# A nanobody against a helical surface of a Lactobacillaceae acetyltransferase

The nanobody covers a helix of a Lactobacillaceae acetyltransferase, the loop leading into it, and parts of the neighbouring structure. Every structure and outcome here is computed rather than measured, with effects on binding judged from modelled complexes.

Target sequence: MIEFTPATTSDLPKIVAIYNETIPTHQATADLQPQTVAEKQAWFAAHNNHFPAWMIQVDHKIVGWLTLSAYSDRSAYDQTAEISLYLDVAARGHHVGSAALAFVDREAPKHDLTTVLARIFGHNQASRNLFTKFGYDHWGHLPAIAILPEGEADLEVYGKHFKSRA

Starting nanobody: QVQLVESGGALVQPGGSLRLSCAASGRTFSILSMRWYRQAPGKEREWVAYIKSSGGGQLYEDSVKGRFTISRDDARNTVYLQMNSLKPEDTAVYYCAAGRGLEKFVRLYWGQGTQVTVSS

Structure prediction before any mutation:
């Protein structure tokens, strides 16, 4: 049973821990050094009913987190969010990722969000396939924008439009 | 590069007020979002307040909400923390930090800190 529950401040250490587990893989983030809870606190505090954050549970165990974060602080972008989806290494799979994107399809309109963007490394084929499966279109290609230990990496921008409920 | 220097830390009685200042030198202060953090003895450093580069969008940690106010003066390249109704648990070294926006993860530039002590 996969559940999505609102994230609270008490979840932030787990959010950071799951994020930091992905850094050595060079698949999900351009950060090369672990992040601290302190560094994430302001970012977490910016999430609210309009830009929500959830913990992902399988059989009542936290296996990941999901956010729809503000794309920009400029008011023209207030209905545009960037999705972040991070799963614990032991729980990664298309089924949990698929459930998360299905959940976003249902939730984004409820939060007055009409555009969701994902930024995905070009070599992260699993994520690119997952987002394409859920109707995200390839909107941009940023060649050689990141320098990882194994070399240059491209960044791909995927996007999807939703109709607002309100 | 950005250098940050905090000032205004002092010993105050419970219920008192104090204003901290953080002077920024170096490049373009107007594009930096600013933050205050604090670290109590034996505790991890924790975030206190945030202000956008534009001067709006203030965010506060729950325990200081309604008592502390962050503000900025771009003409003086300075960020402030007005602390009212101070409590003993507010005792900490207070740090100013600068970065760009509320990116999922942002690298911060840090000041050296200023000591605030709330005690009878």
């Amino acid at each position: 049973m996969i559940e999505f529950t609102p994230a609270t401040t008490s979840d932030l250490p787990k959010i950071v821990a799951i994020y930091n587990e992905t850094i050595p893989t060079h698949q999900a983030t351009a950060d090369l050094q672990p992040q601290t809870v302190a560094e994430k606190q302001a970012w977490f505090a910016a999430h609210n009913n309009h830009f929500p954050a959830w913990m992902i549970q399988v059989d009542h165990k936290i296996v990941g987190w999901l956010t729809l974060s503000a794309y920009s602080d400029r008011s023209a972008y207030d209905q545009t969010a960037e999705i972040s989806l991070y799963l614990d290494v032991a729980a990664r799979g298309h089924h949990v990722g698929s459930a998360a994107l299905a959940f976003v399809d249902r939730e984004a309109p409820k939060h007055d969000l009409t555009t969701v963007l994902a930024r995905i490394f070009g070599h992260n084929q699993a994520s690119r396939n997952l987002f394409t499966k859920f109707g995200y279109d390839h909107w941009g290609h940023l060649p050689a924008i990141a320098i990882l230990p194994e070399g240059e990496a491209d960044l791909e921008v995927y996007g999807k439009h939703f109709k607002s409920r309100a | 590069q950005v250098q940050l220097v905090e000032s205004g830390g002092a010993l105050v009685q419970p219920g008192g007020s104090l204003r901290l200042s953080c002077a920024a030198s170096g490049r373009t202060f107007s594009i930096l979002s600013m933050r205050w953090y604090r670290q109590a003895p034996g505790k991890e450093r924790e975030w206190v307040a945030y202000i956008k580069s534009s001067g709006g969008g203030q965010l506060y940690e729950d325990s200081v909400k309604g008592r502390f106010t962050i503000s900025r003066d771009d003409a003086r390249n300075t960020v402030y923390l007005q602390m009212n109704s101070l409590k003993p648990e507010d005792t900490a070294v207070y740090y100013c930090a600068a970065g760009r926006g509320l990116e999922k993860f942002v690298r911060l530039y840090w000041g050296q800190g200023t000591q605030v002590t709330v005690s009878s």

Numbering runs sequentially along each chain, without an antibody scheme. At the start, binder framework residues Y37 and W47 lie against the target helix spanning A38 to A46. The binder's CDR2 and CDR3 loops also meet this helix and extend beyond it. Each variant is compared with the incumbent, the best design so far.

## The helix and its flanking loops

K52F replaces a CDR2 lysine that rests against target D73. The calculations indicate that the swap disfavors complex formation. No reliable pose emerges, but a rigid, bulky ring may fit poorly beside this acidic loop residue.

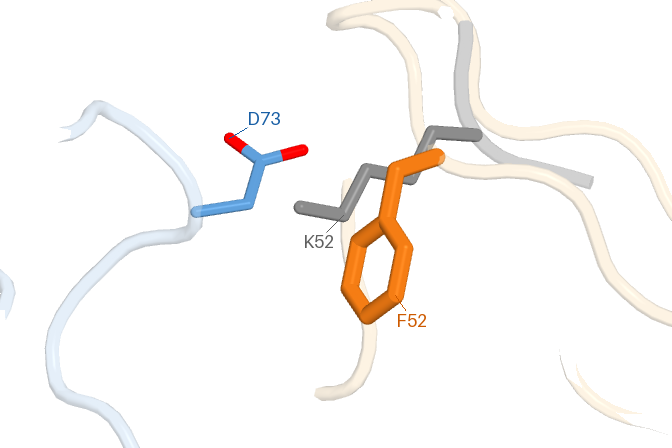
K52F beside target D73, with the old side chain gray, the new one orange and target residues blue. Here and below, any dashes link polar atoms that lie close in one sampled model; a bond that most other predictions lack is treated as absent in the text.

L102I alters a CDR3 leucine in contact with target A42. The swap is classified as roughly neutral for predicted affinity and is not kept. Isoleucine holds no stable contact, and binder F105 leaves target K40, suggesting that these contacts contribute little in this design.

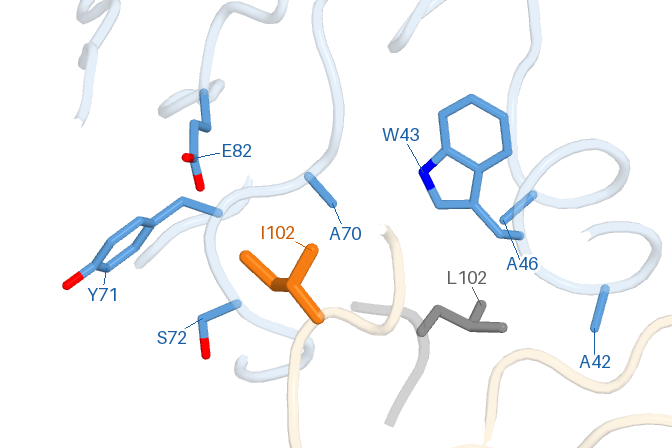
L102I with target A42, W43, A46 and nearby residues.

R107D reverses the charge of a CDR3 residue that hydrogen-bonds to the backbone of target Q33. Predicted recognition of the target is poorer than in the incumbent. The pose is uncertain, but aspartate cannot donate arginine's hydrogen bonds and may be repelled by target D31 and E39.

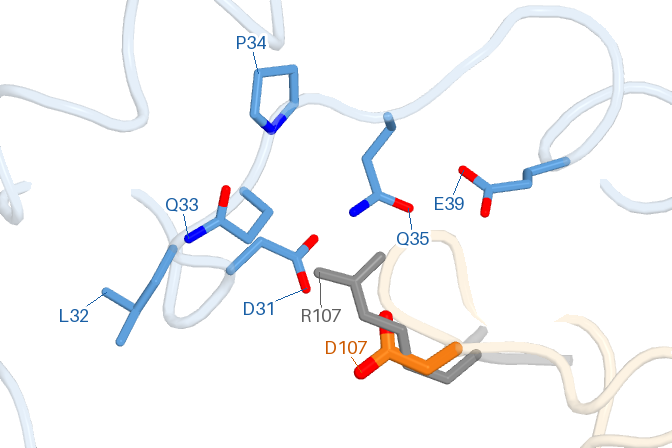
R107D with target residues D31 to Q35 and E39.

L59Y enlarges a CDR2 side chain lying against target A45 and A46. The variant is expected to lose much of its affinity. It has no dependable placement, possibly because tyrosine is too large for the close approach these alanines allow.

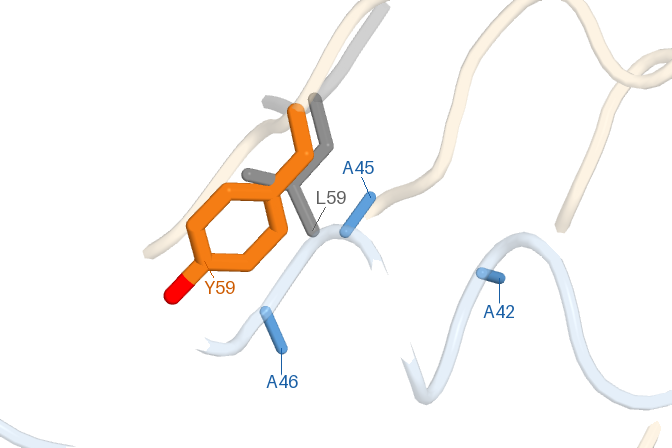
L59Y beside target A42, A45 and A46.

Y50F removes the hydroxyl from a CDR2 ring that sits on target A42. By calculation, the swap is about neutral toward complex formation. Phenylalanine keeps the contact, so the ring probably matters more than the hydroxyl. The starting design remains the incumbent.

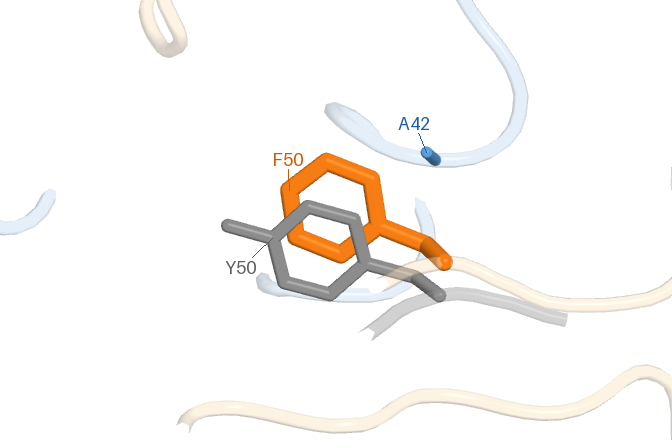
Y50F beside target A42.

## CDR3 around target W43

E103N changes a CDR3 glutamate that only grazes target W43 and R119. The prediction classes the swap as affinity-enhancing, and it is carried forward. Asparagine still only brushes W43, but binder K104, R107 and W110 gain packing against target S84, Q35 and A38, respectively, while binder F105 leaves target K40. A shorter, uncharged polar residue may let the surrounding loop settle better.

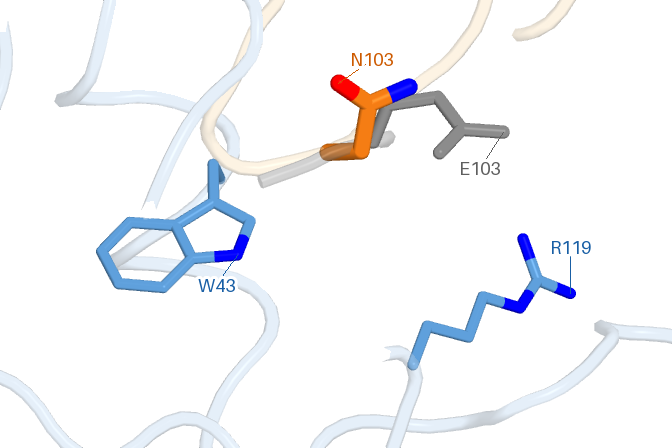
E103N with target W43 and R119.

N103P puts proline in place of that asparagine at the edge of target W43. Modelled recognition is far poorer than in the incumbent. No convincing pose results, and proline's constrained backbone may distort CDR3.

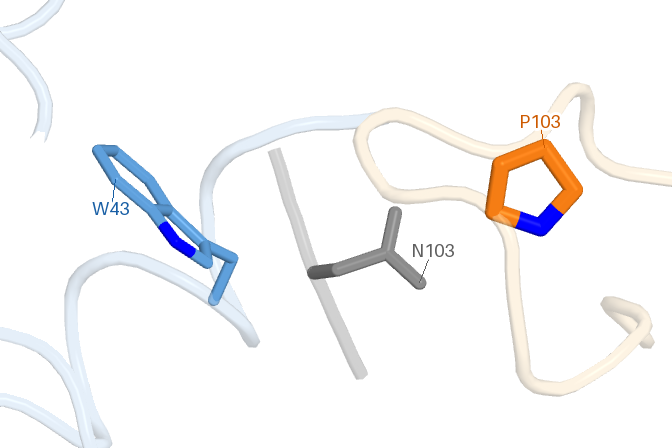
N103P near target W43, with the variant laid onto the earlier design's pose.

L102Y replaces the adjacent binder leucine, which in the incumbent nestles against target A42, W43 and A46. The variant is predicted to lose affinity sharply. Its placement is unresolved, plausibly because the space against the helix cannot hold an aromatic ring.

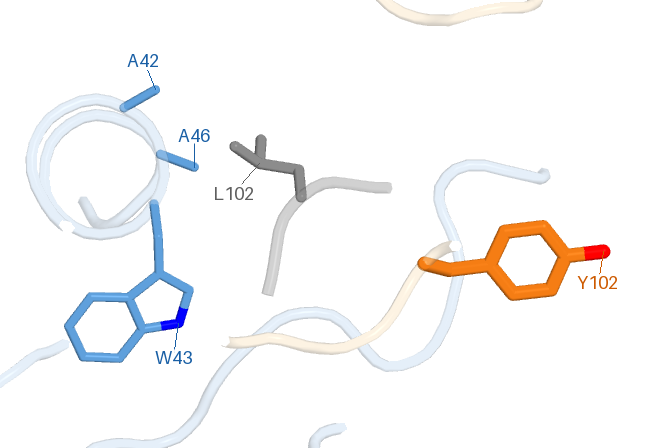
L102Y with target A42, W43 and A46, overlaid on the earlier design's pose.

N103Y introduces a large aromatic residue where the binder's asparagine skims target W43. The calculations indicate that this strongly disfavors complex formation. With no trustworthy pose, crowding of the loop is only a possible explanation.

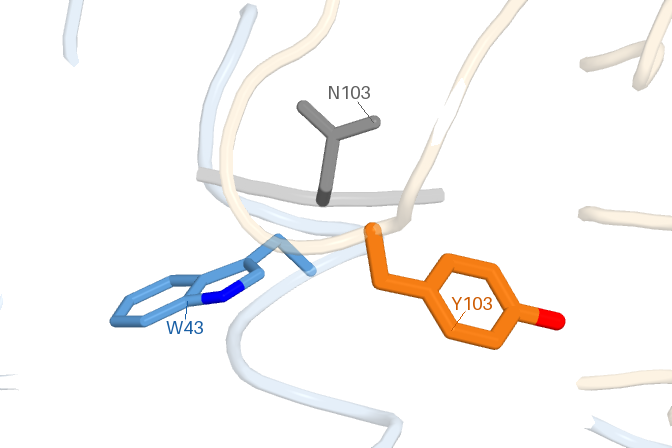
N103Y beside target W43.

N103I exchanges the same asparagine, with its marginal contact to target W43, for a branched hydrocarbon. The computed classification is strongly affinity-reducing. The complex is again poorly defined. Isoleucine is much smaller than tyrosine, so polarity or backbone preference probably matters here as well as size.

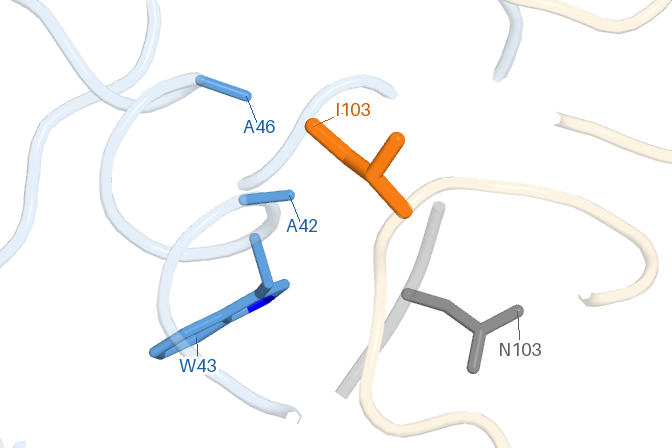
N103I with target A42, W43 and A46.

L102F places phenylalanine where the binder's leucine meets target A42, W43 and A46. Predicted recognition falls far below the incumbent's. No firm pose is found, and the parallel with tyrosine points to ring bulk rather than the hydroxyl. The incumbent still carries only E103N.

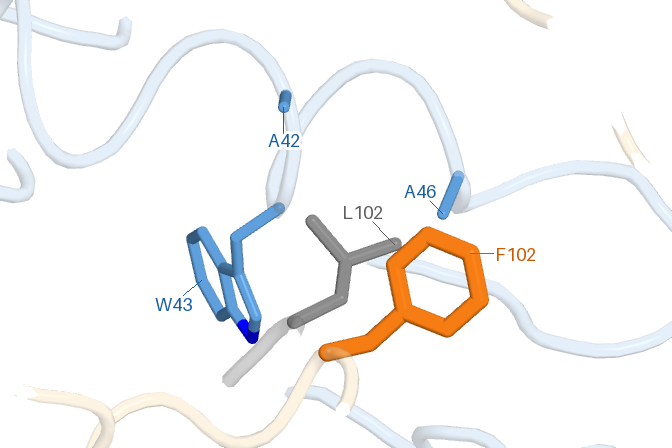
L102F with target A42, W43 and A46.

## The D73 loop and the W43 region of the target

K52S shortens the CDR2 lysine, which now both leans on target D73 and forms a salt bridge with it. The variant is expected to gain affinity and becomes the incumbent. Serine makes no lasting target contact, so the contacts do not explain the gain. Taken with K52F, the result suggests that a small side chain suits this position.

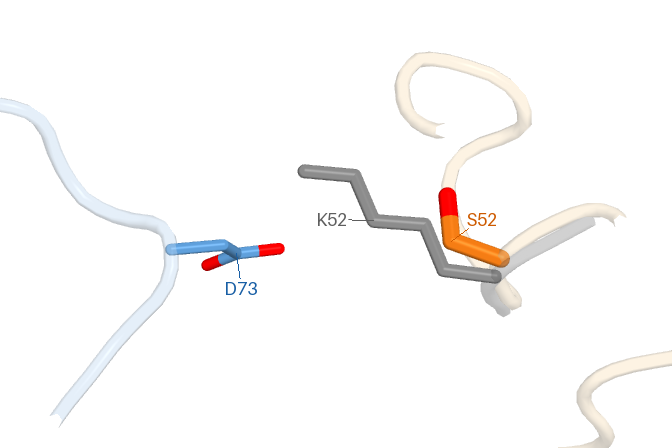
K52S beside target D73.

K104P replaces a CDR3 lysine that lies against target W43, S84 and Y86, hydrogen-bonds to S84, and bonds through its backbone to target K40. In the calculations, the swap strongly disfavors complex formation. No credible pose remains. Proline lacks lysine's reach and hydrogen-bond donors, and probably cannot sustain this network.

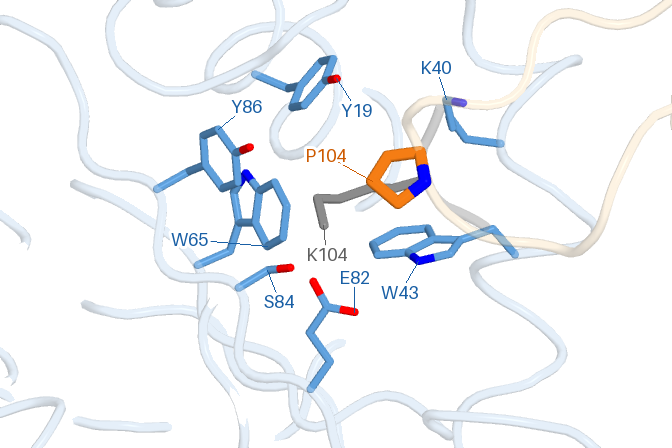
K104P among target residues including K40, W43, S84 and Y86.

L102I is now tested alongside E103N and K52S, where the binder's leucine contacts target A42 and W43. The swap is classed as reducing predicted affinity. Isoleucine retains only A42, and binder V106 loses its backbone hydrogen bond to target Q35. Branching close to the backbone may shift the loop, which could cost more here than in the starting design, where neither lost contact is established.

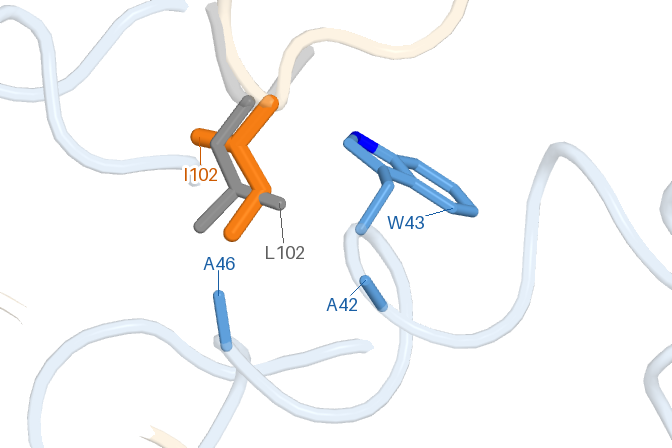
L102I with target A42, W43 and A46.

G57F adds a ring at a CDR2 glycine that has no consistent target contact. Modelled recognition improves over the incumbent, and the swap is kept. The phenylalanine lies against target D73, probably extending the covered surface. Position 57 appears to offer room for a ring that position 52 does not.

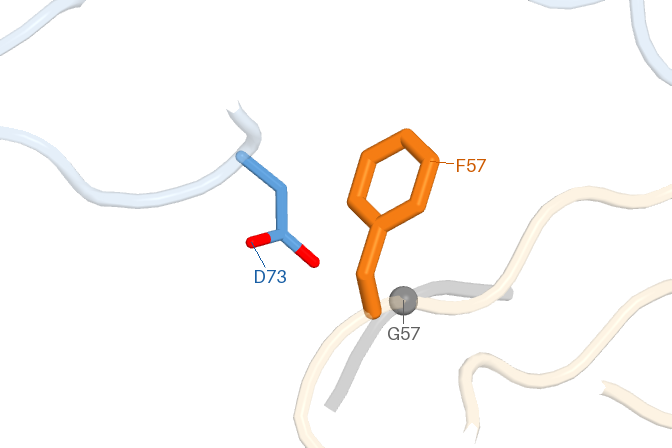
G57F beside target D73.

## CDR3 from target Q35 to the helix

V106A trims a CDR3 valine whose backbone hydrogen-bonds to target Q35. The calculations indicate that the swap disfavors complex formation. Alanine makes only glancing contact with target Q35 and E39, and the bond is gone. Valine's branched side chain may hold the backbone in the shape that bond requires.

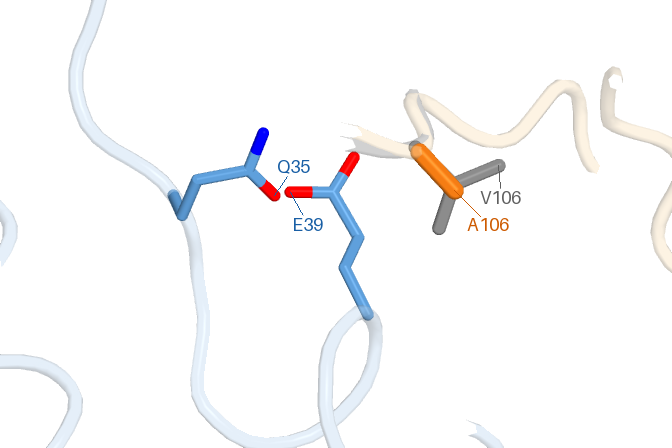
V106A with target Q35 and E39.

F105L replaces a CDR3 phenylalanine that rests on target Y19 and T29 and bonds through its backbone to target Q35. The predicted classification is affinity-reducing. Leucine merely grazes these residues and target D31 and K40, although binder L59 regains contact with target A45. The broader aromatic ring probably fills this site better.

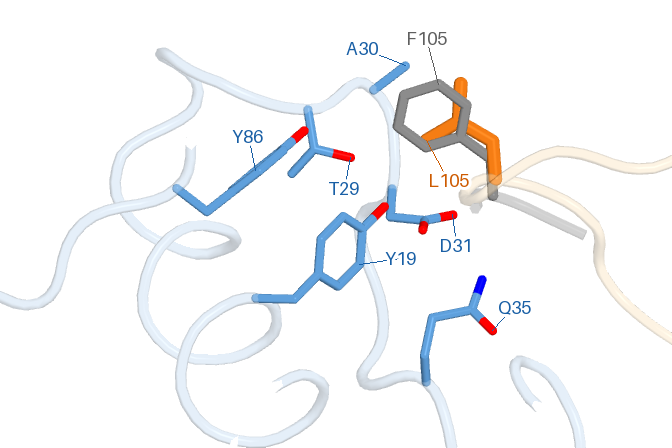
F105L with target Y19, T29, A30, D31, Q35 and Y86.

N103F substitutes phenylalanine for the binder asparagine that lightly touches target W43. Predicted recognition is far poorer than in the incumbent. The ring reaches target A46, A70, S72 and D73, binder S52 gains a hydrogen bond to D73, and binder F105 gains packing against target Q35 and K40. However, binder K104 loses its contact with target W43 and its hydrogen bonds to target K40 and S84. The new contacts apparently cannot make up for disturbing that lysine.

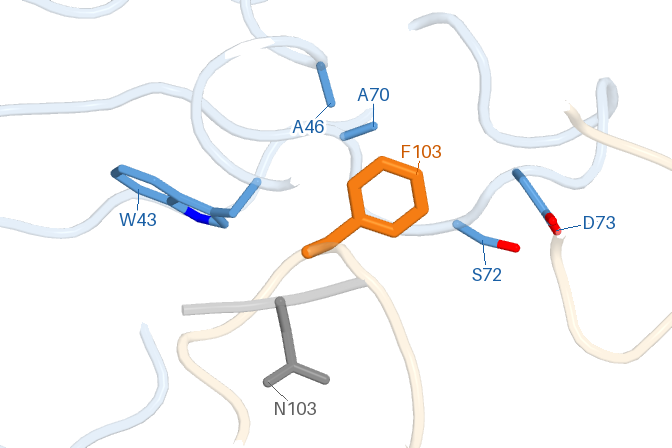
N103F with target W43, A46, A70, S72 and D73.

## The interface as a whole

The best design combines E103N, K52S and G57F. It ranks far above the start in the predictions, and its interface is modelled with moderate confidence.

Final nanobody: QVQLVESGGALVQPGGSLRLSCAASGRTFSILSMRWYRQAPGKEREWVAYISSSGGFQLYEDSVKGRFTISRDDARNTVYLQMNSLKPEDTAVYYCAAGRGLNKFVRLYWGQGTQVTVSS

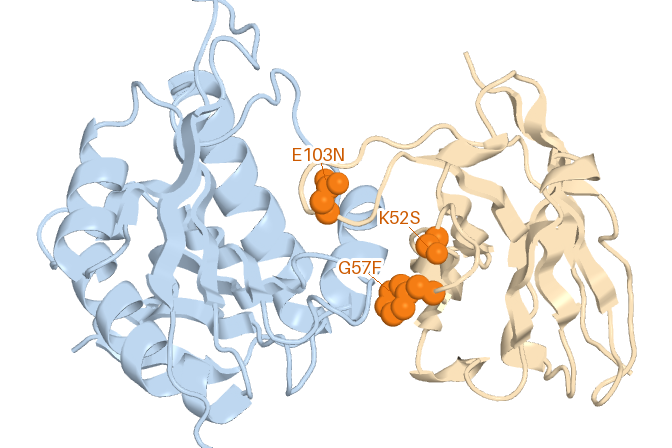
The whole final complex, with the target pale blue, the binder pale orange and the side chains that differ from the start as orange spheres.

The predictions favor a binder whose CDR3 carries most of the interface. They prefer leucine at 102 against the target helix, lysine at 104 reaching target S84 and Y86, and phenylalanine at 105 against target Y19. Valine at 106 appears to support a backbone bond to target Q35, and arginine at 107 pairs with target D31 and E39. Position 103 hardly meets the target, yet fares best with small, polar asparagine.

In CDR2, the models favor a small residue at 52, phenylalanine at 57 and leucine at 59, with either tyrosine or phenylalanine at 50. Binder Y37, W47, L108 and W110 also line the helix, though no variant tests them. The predictions argue against aromatic rings at binder positions 52, 59, 102 and 103, proline at 103 or 104, isoleucine at 103 or, once CDR3 is more closely seated, at 102, smaller side chains at 105 and 106, and a negative charge at 107.